Nanobody mutants against an anti-sigma factor antagonist

The target is an anti-sigma factor antagonist: MKTALIDLKTVARDARGLRVSLAGELDLYTAEQVGPRLRELAGFGHRNIVLDLCGLSFCDSAGIDLFIRLHRRCRAEGTRLLLCDVPPLVAKSMRVLAADRDLQFVVS

The starting nanobody, numbered sequentially along the chain, is: QVQLVESGGALVQPGGSLRLSCAASGFTDPIGNTRWYRQAPGKEREWVAGIYYDGGDTSYEDSVEGRFTISRDDARNTVYLQMNSLKPEDTAVYYCTKTVLNVSGGEWLKYWGQGTQVTVSS

In silico complex, binder last:
């Protein structure tokens, strides 16, 4: 019996925007699990969405593609997506795939 | 009960101007994020402009920036979209939306108005 490998938690805190935490392992299967909810959040009309990735322990190319698609959705809605505290290995993978050119990174 | 009512849509000639209004009532917190969307016949809805927080932060879709201005009047609980230099491609039903935080559950809620028709043609 498998336990959940990905945990998505919405933190609604102040007028500056929406904060979302994504923790665990992000691969093809878990990206399909959380993708619909992330797209829904992108449509709420926030100025900024801060996606906290400090707890992301694994992210392959399917996970990075999810972030690229989420960025494009946010841009189409006039929302700024900020990836916060991206773990070093995940950030390196993003640079190798040239995904970092479009994405915005911040640290807490 | 909460309500958003758009008004000000009309038929105008290319190059003309129009001001849309979005009057909000029934909201416990008058400050929040308000956005305008539009939907042309046979097309998907698209975001147009947004005004955020206390009204000091605004954003615009590329094709309307410089021509459209979003603003708000807190005393009237109303948000405006001033549309200048109108083009035929601006023809659409315009919708306002308001995003508020559900205080009891920490959930964001989005409300839609019924829409107002803007038609730009010679």
């Amino acid at each position: 019996m498998k336990t959940a490998l990905i945990d998505l938690k919405t933190v609604a805190r102040d007028a500056r925007g929406l904060r979302v935490s994504l923790a665990g392992e992000l691969d093809l299967y878990t990206a399909e699990q959380v993708g619909p909810r992330l797209r829904e959040l992108a449509g709420f009309g926030h100025r900024n969405i801060v996606l906290d990735l400090c707890g992301l322990s694994f992210c392959d190319s399917a996970g990075i593609d999810l972030f690229i698609r989420l960025h494009r959705r946010c841009r189409a809605e006039g929302t700024r997506l900020l990836l916060c505290d991206v773990p070093p290995l995940v950030a390196k993978s993003m640079r190798v795939l040239a995904a970092d050119r479009d994405l915005q990174f911040v640290v807490s | 009960q909460v309500q958003l009512v758009e008004s000000g849509g009309a038929l105008v000639q290319p190059g003309g101007s129009l001001r849309l209004s979005c009057a909000a009532s029934g909201f416990t917190d008058p400050i929040g994020n308000t956005r305008w969307y539009r939907q042309a016949p046979g097309k998907e809805r698209e975001w147009v402009a947004g005004i955020y927080y206390d009204g000091g932060d605004t954003s615009y879709e590329d094709s309307v920036e410089g021509r459209f201005t979003i603003s708000r009047d807190d005393a009237r609980n109303t948000v405006y979209l001033q549309m200048n230099s109108l083009k035929p491609e601006d023809t659409a039903v315009y919708y306002c939306t308001k995003t508020v935080l559900n205080v009891s559950g920490g959930e964001w809620l989005k409300y839609w108005g019924q829409g107002t028709q803007v038609t730009v043609s010679s």

All structures and binding outcomes reported here are computed, and none is measured.

The W108E mutant is predicted to bind the target better than the starting design. In the binder's CDR3, Trp108 rests against target Phe44 and His46. Glu108 keeps both contacts, adds a hydrogen bond to His46 and forms a salt bridge with target Arg13. Elsewhere, binder Glu107 pairs with target Arg37, while binder Arg35 loses its salt bridge to target Glu77. The gain may reflect the slimmer side chain as much as its charge. This mutant becomes the incumbent, the best design so far.

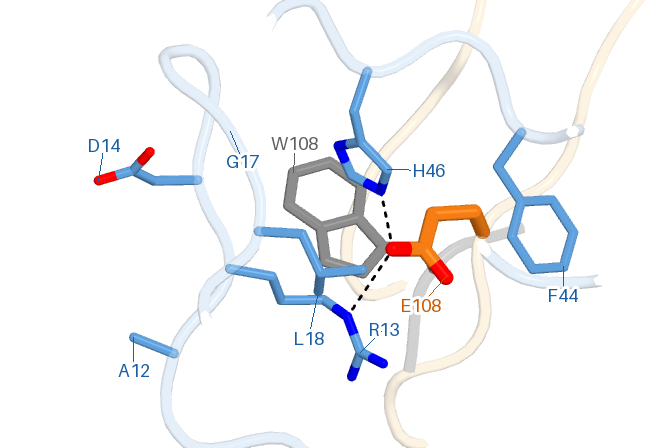
W108E near target Arg13, Phe44 and His46, with the old side chain in gray, the new one in orange and target residues in blue. Dashes in these pictures mark polar contacts in a single prediction; the discussion ignores those that don't recur across predictions.

G55D destabilizes the modelled complex relative to the incumbent and is not kept. Gly55 in CDR2 has no stable partner, whereas Asp55 forms a salt bridge with target Arg47. The pose shifts, however, and binder Arg35 regains its bridge to target Glu77 but loses hydrogen bonds to target Thr79 and the Gly45 and His46 backbone. In this background, the rearrangement appears to cost more than the charge pairs return.

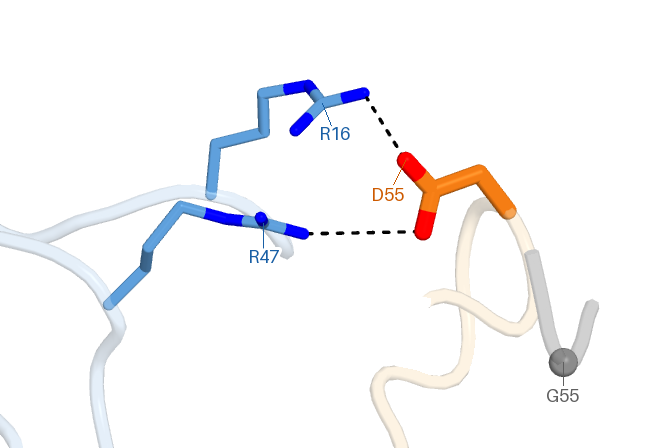
G55D near target Arg16 and Arg47, with the old binder laid onto the new pose.

R35Y with T99I counts as a large loss for predicted binding. In the incumbent, Arg35 of CDR1 hydrogen-bonds to target Thr79 and the backbone of Gly45, His46, Glu77 and Gly78, while Thr99 of CDR3 bonds to the target's Phe44 backbone. The mutant cannot be placed reliably. Tyrosine lacks arginine's multiple donors and isoleucine has no hydroxyl, so either mutation could be responsible.

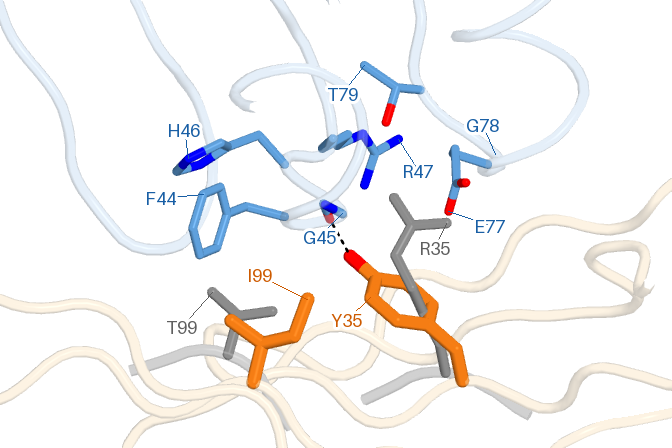
R35Y and T99I with target Phe44, Gly45, His46 and Glu77.

Built from the incumbent, the Y52D mutant is expected to be by far the weaker binder. Tyr52 in CDR2 lies against target Arg47, and with aspartate there, no dependable pose emerges. An acid might seem a natural partner for arginine, but this position probably needs the broad face of the ring.

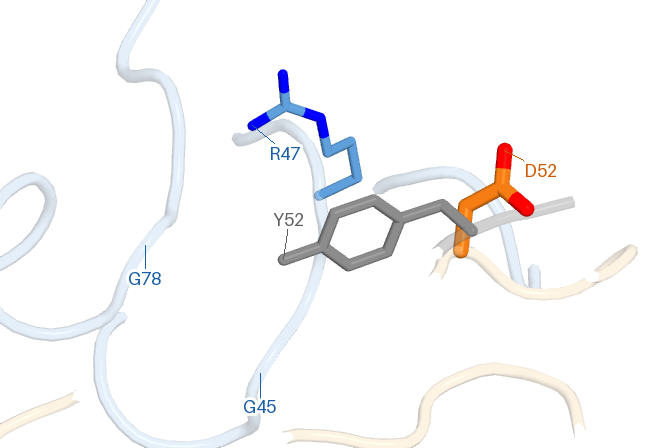
Y52D with target Gly45, Arg47 and Gly78.

The D57Y mutant is dropped, as its computed binding is far worse. Asp57 in CDR2 contacts target Arg47 and forms a salt bridge with it, while the mutant's binding mode is uncertain. Tyrosine removes the charge and adds bulk, and either change may disturb the binder's hold on that arginine.

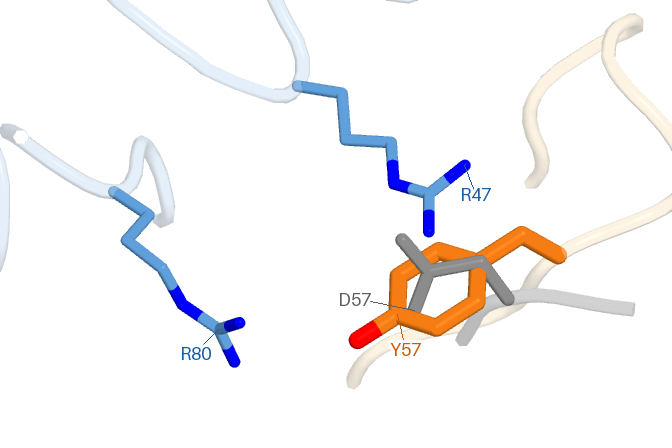
D57Y with target Arg47 and Arg80.

The K110E mutant is predicted to bind far worse than the incumbent. Lys110 in CDR3 hydrogen-bonds to the backbone of target Gly43, which Glu110 only grazes. Binder Arg35 also loses its bonds to target His46 and Thr79, and binder Glu107 its bridge to target Arg37. A likely cause is that a carboxylate cannot donate a hydrogen bond to a backbone carbonyl as lysine can.

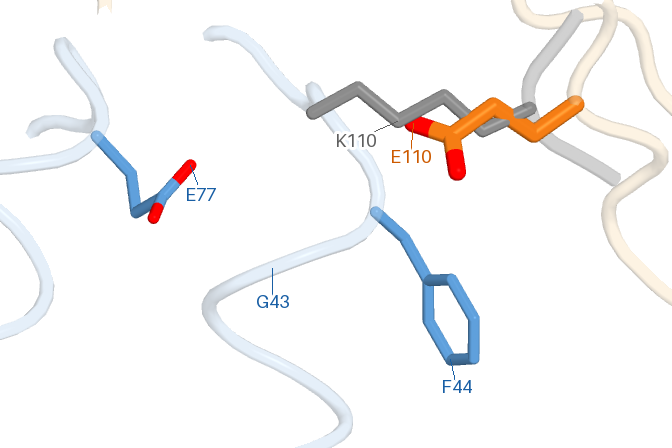
K110E with target Gly43, Phe44 and Glu77.

L101I leaves the computed stability of the complex about the same, so the incumbent stands. Leu101 in CDR3 touches target Asp14, and Ile101 touches Arg13 as well. A differently branched hydrocarbon presumably offers these charged residues little that is new.

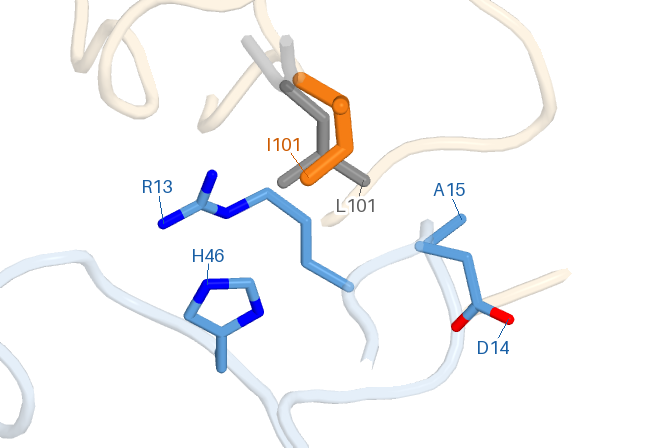
L101I with target Arg13, Asp14, Ala15 and His46.

D57E with E108L amounts to a large loss for predicted binding. The incumbent has salt bridges from Asp57 to target Arg47 and from Glu108 to target Arg13. The mutant lengthens the first acid and removes the second, and it yields no trustworthy pose. This pair alone cannot show which mutation does the damage.

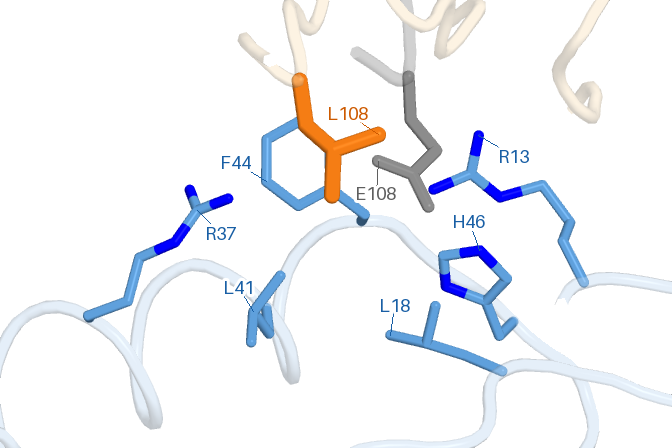
E108L with target Arg13, Phe44 and His46.

Derived from the incumbent, the Y52R mutant is modelled as much the weaker binder. It replaces the ring lying against target Arg47 with another positive charge, and its placement is unresolved. Repulsion may contribute, but since aspartate also fares badly here, loss of the ring is the simpler explanation.

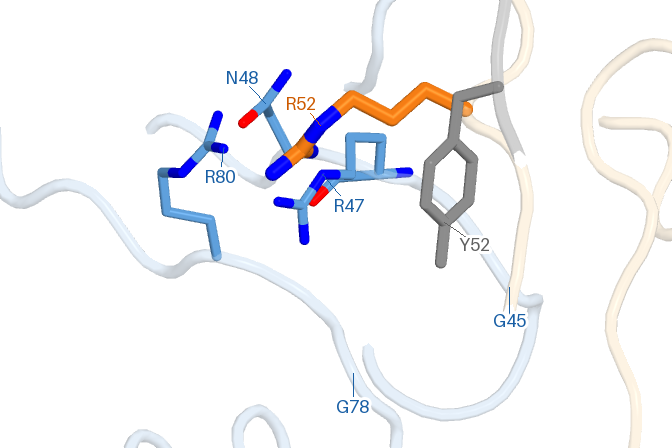
Y52R laid onto the earlier design's pose, with target Gly45, Arg47 and Arg80.

The mutant carrying G32I and L101N is kept, with better predicted binding. Gly32 in CDR1 makes no lasting contact, whereas Ile32 leans on target His46. In CDR3, Asn101 gives up leucine's contact with target Asp14 and only brushes Arg13. Binder Asn33 gains a hydrogen bond to the target's Phe44 backbone, and binder Asp54 meets target Ala15. Binder Arg35 trades its bonds to target His46 and Thr79 for a salt bridge with Glu77. The added packing at position 32 is a plausible contributor, but neither mutation is tested alone.

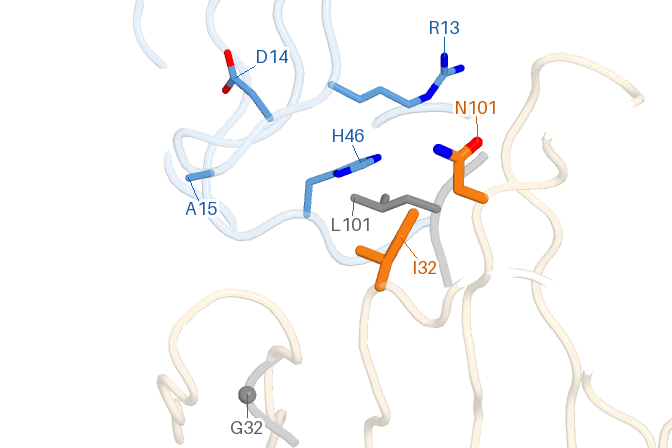
G32I and L101N with target Arg13, Asp14, Ala15 and His46.

Made on this new incumbent, the G55D mutant is predicted to bind better and is carried forward. Binder Asp55 again supplies a salt bridge to target Arg47 where glycine has no stable contact. Binder Asp54 now pairs with Arg47 too, and binder Asp57 gives up its bridge. This time binder Arg35 loses no bonds, which may explain why the same mutation has opposite effects in the two backgrounds.

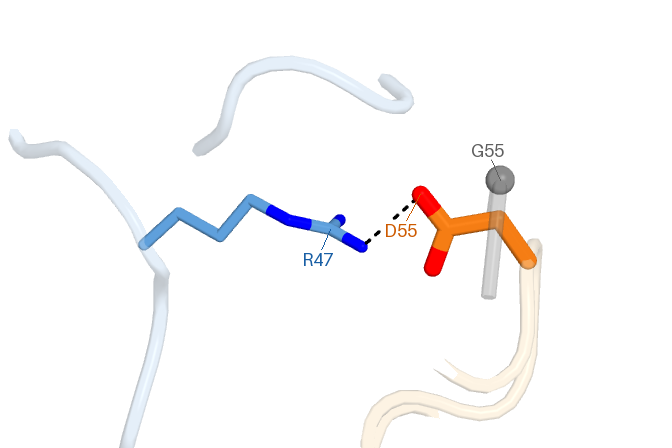
G55D with target Arg47.

R35T strongly destabilizes the modelled complex. Binder Arg35 lies against target Gly45 and holds target Glu77 through both a salt bridge and a backbone hydrogen bond. Thr35 makes no persistent contact, probably because it is too short and uncharged. The return of the bridge between binder Asp57 and target Arg47 does not compensate.

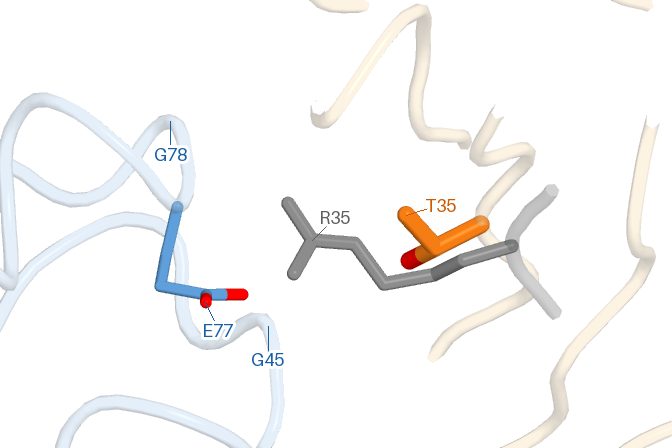
R35T with target Gly45, Glu77 and Gly78.

Y52R with E108D rates as a large loss for computed binding. Binder Arg52 bonds to the backbone of target Ala15 in place of tyrosine's packing against Arg47, and binder Asp57 replaces Asp54 as a salt-bridge partner of that target arginine. Binder Asp108 keeps the bridge to target Arg13 and the hydrogen bond to His46, but no longer packs against the histidine. Given its earlier result alone, Y52R is the likelier cause, though a cost from E108D is not excluded.

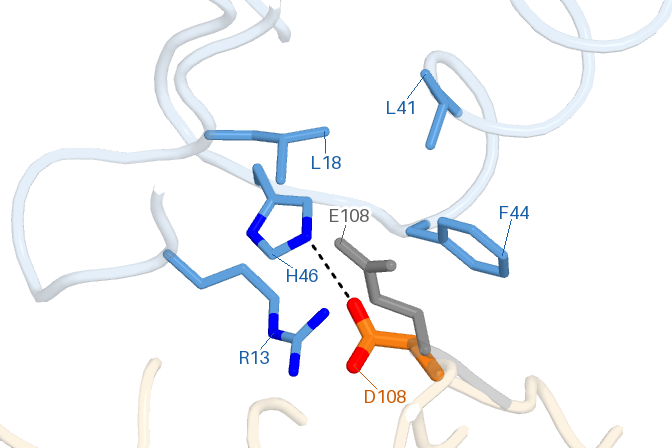
E108D with target Arg13, Phe44 and His46.

Built from the incumbent, the L109F mutant is predicted to be neither appreciably stronger nor weaker, and is not adopted. Both leucine and phenylalanine at this CDR3 position make only glancing contact with target Phe44, so the larger ring seems to find no extra surface to cover.

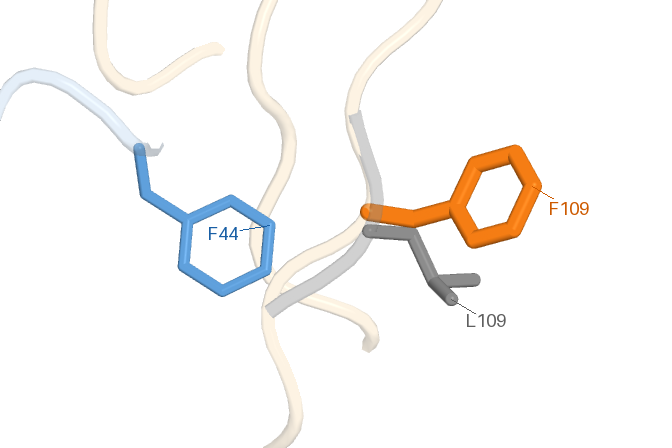
L109F with target Phe44.

The N33H mutant is discarded, with far worse predicted binding. Asn33 in CDR1 hydrogen-bonds to the backbone of target Phe44 and Gly45. His33 retains both bonds and also presses against Gly45, while binder Tyr52 gains a bond to that glycine's backbone. These contacts do not explain the loss.

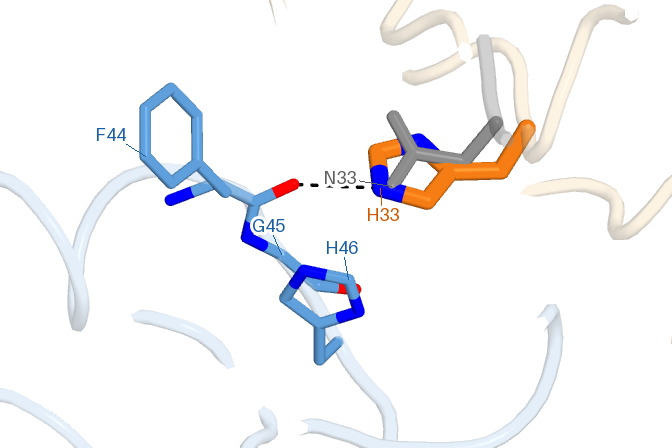
N33H with target Phe44, Gly45 and His46.

The E108L mutant is expected to bind about as well as the incumbent, which stays in place. Binder Leu108 still fits against target Arg13, Phe44 and His46, without glutamate's salt bridge and hydrogen bond, and binder Ile32 picks up contacts with target Asp14 and Ala15. Charge at position 108 therefore appears dispensable when packing is preserved. The result also casts suspicion on D57E in the earlier double mutant, although the background has since changed.

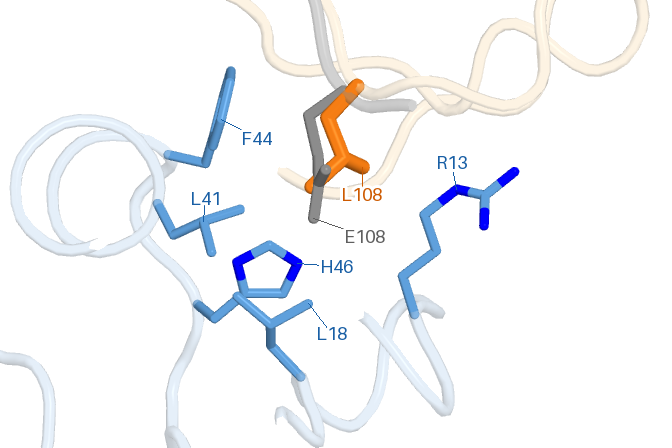
E108L with target Arg13, Leu18, Leu41, Phe44 and His46.

R35S greatly destabilizes the predicted complex. Binder Ser35 keeps none of arginine's contacts with target Gly45 and Glu77. Binder Asn33 and Lys110 each lose a contact with target Phe44, and binder Asp54 loses its bridge to target Arg47. New contacts with target Arg16, Gly45 and Gly78 do not make up the difference. As with threonine, a short hydroxyl side chain seems unable to span the gap.

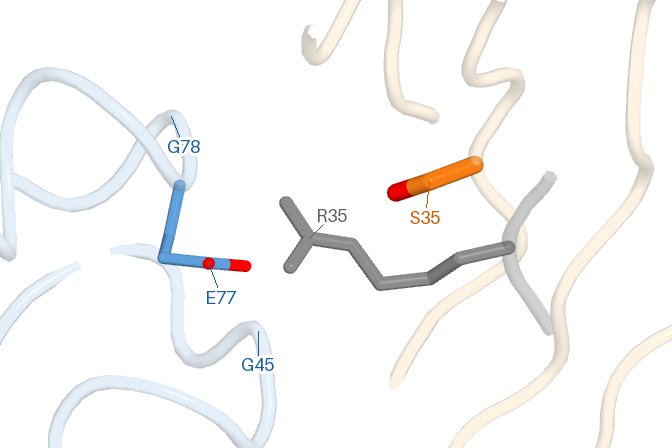
R35S with target Gly45, Glu77 and Gly78.

Y52E with K110F counts as a large loss for modelled binding, and the mutant has no reliable pose. It removes both the Tyr52 ring that meets target Arg47 and the Lys110 amine that bonds to the target's Gly43 backbone. Other single mutations at each position are very costly, so both changes may contribute.

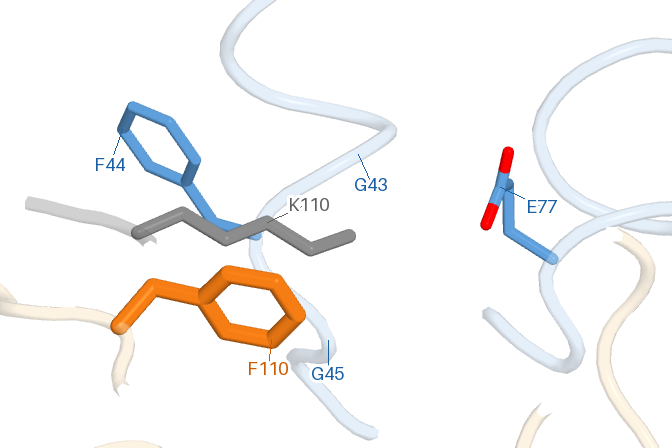
K110F with target Gly43, Phe44, Gly45 and Glu77.

The best design carries G32I, G55D, L101N and W108E. It is predicted to bind far better than the start, and its interface is modelled with confidence. Its sequence is: QVQLVESGGALVQPGGSLRLSCAASGFTDPIINTRWYRQAPGKEREWVAGIYYDDGDTSYEDSVEGRFTISRDDARNTVYLQMNSLKPEDTAVYYCTKTVNNVSGGEELKYWGQGTQVTVSS

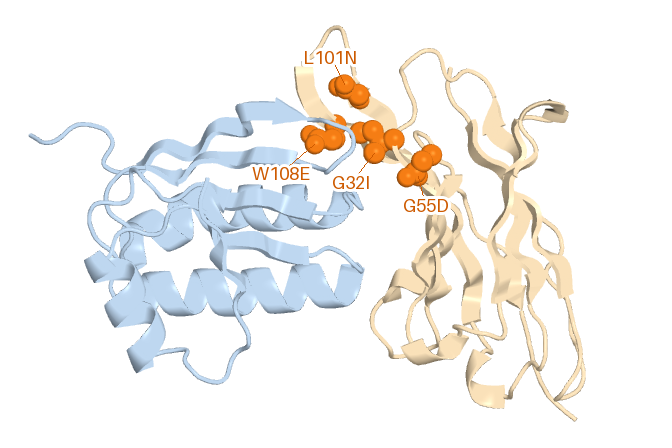
The whole final complex, with the target in pale blue, the binder in pale orange and the side chains that differ from the start as orange spheres.

The predictions favor a binder that hydrogen-bonds to the target's backbone from Gly43 to Gly45 and engages the charged residues around it. Binder Asn33, Thr99 and Lys110 supply the backbone bonds. Position 35 calls for a long, positive side chain to reach target Glu77, which framework residues Tyr37 and Trp47 also contact. Target Arg47 is best met by an aromatic ring at binder position 52 and nearby acids, here Asp54 and Asp55, though the benefit of Asp55 depends on the background.

At binder position 108, glutamate is favored over tryptophan against target Arg13, Phe44 and His46, and leucine does about as well as glutamate. Binder Ile32 and Asn101 are favored as a pair, while hydrophobic swaps at 101 and 109 change little. The predictions argue against short side chains at 35, charged ones at 52, histidine at 33, tyrosine at 57 and charge reversal at 110.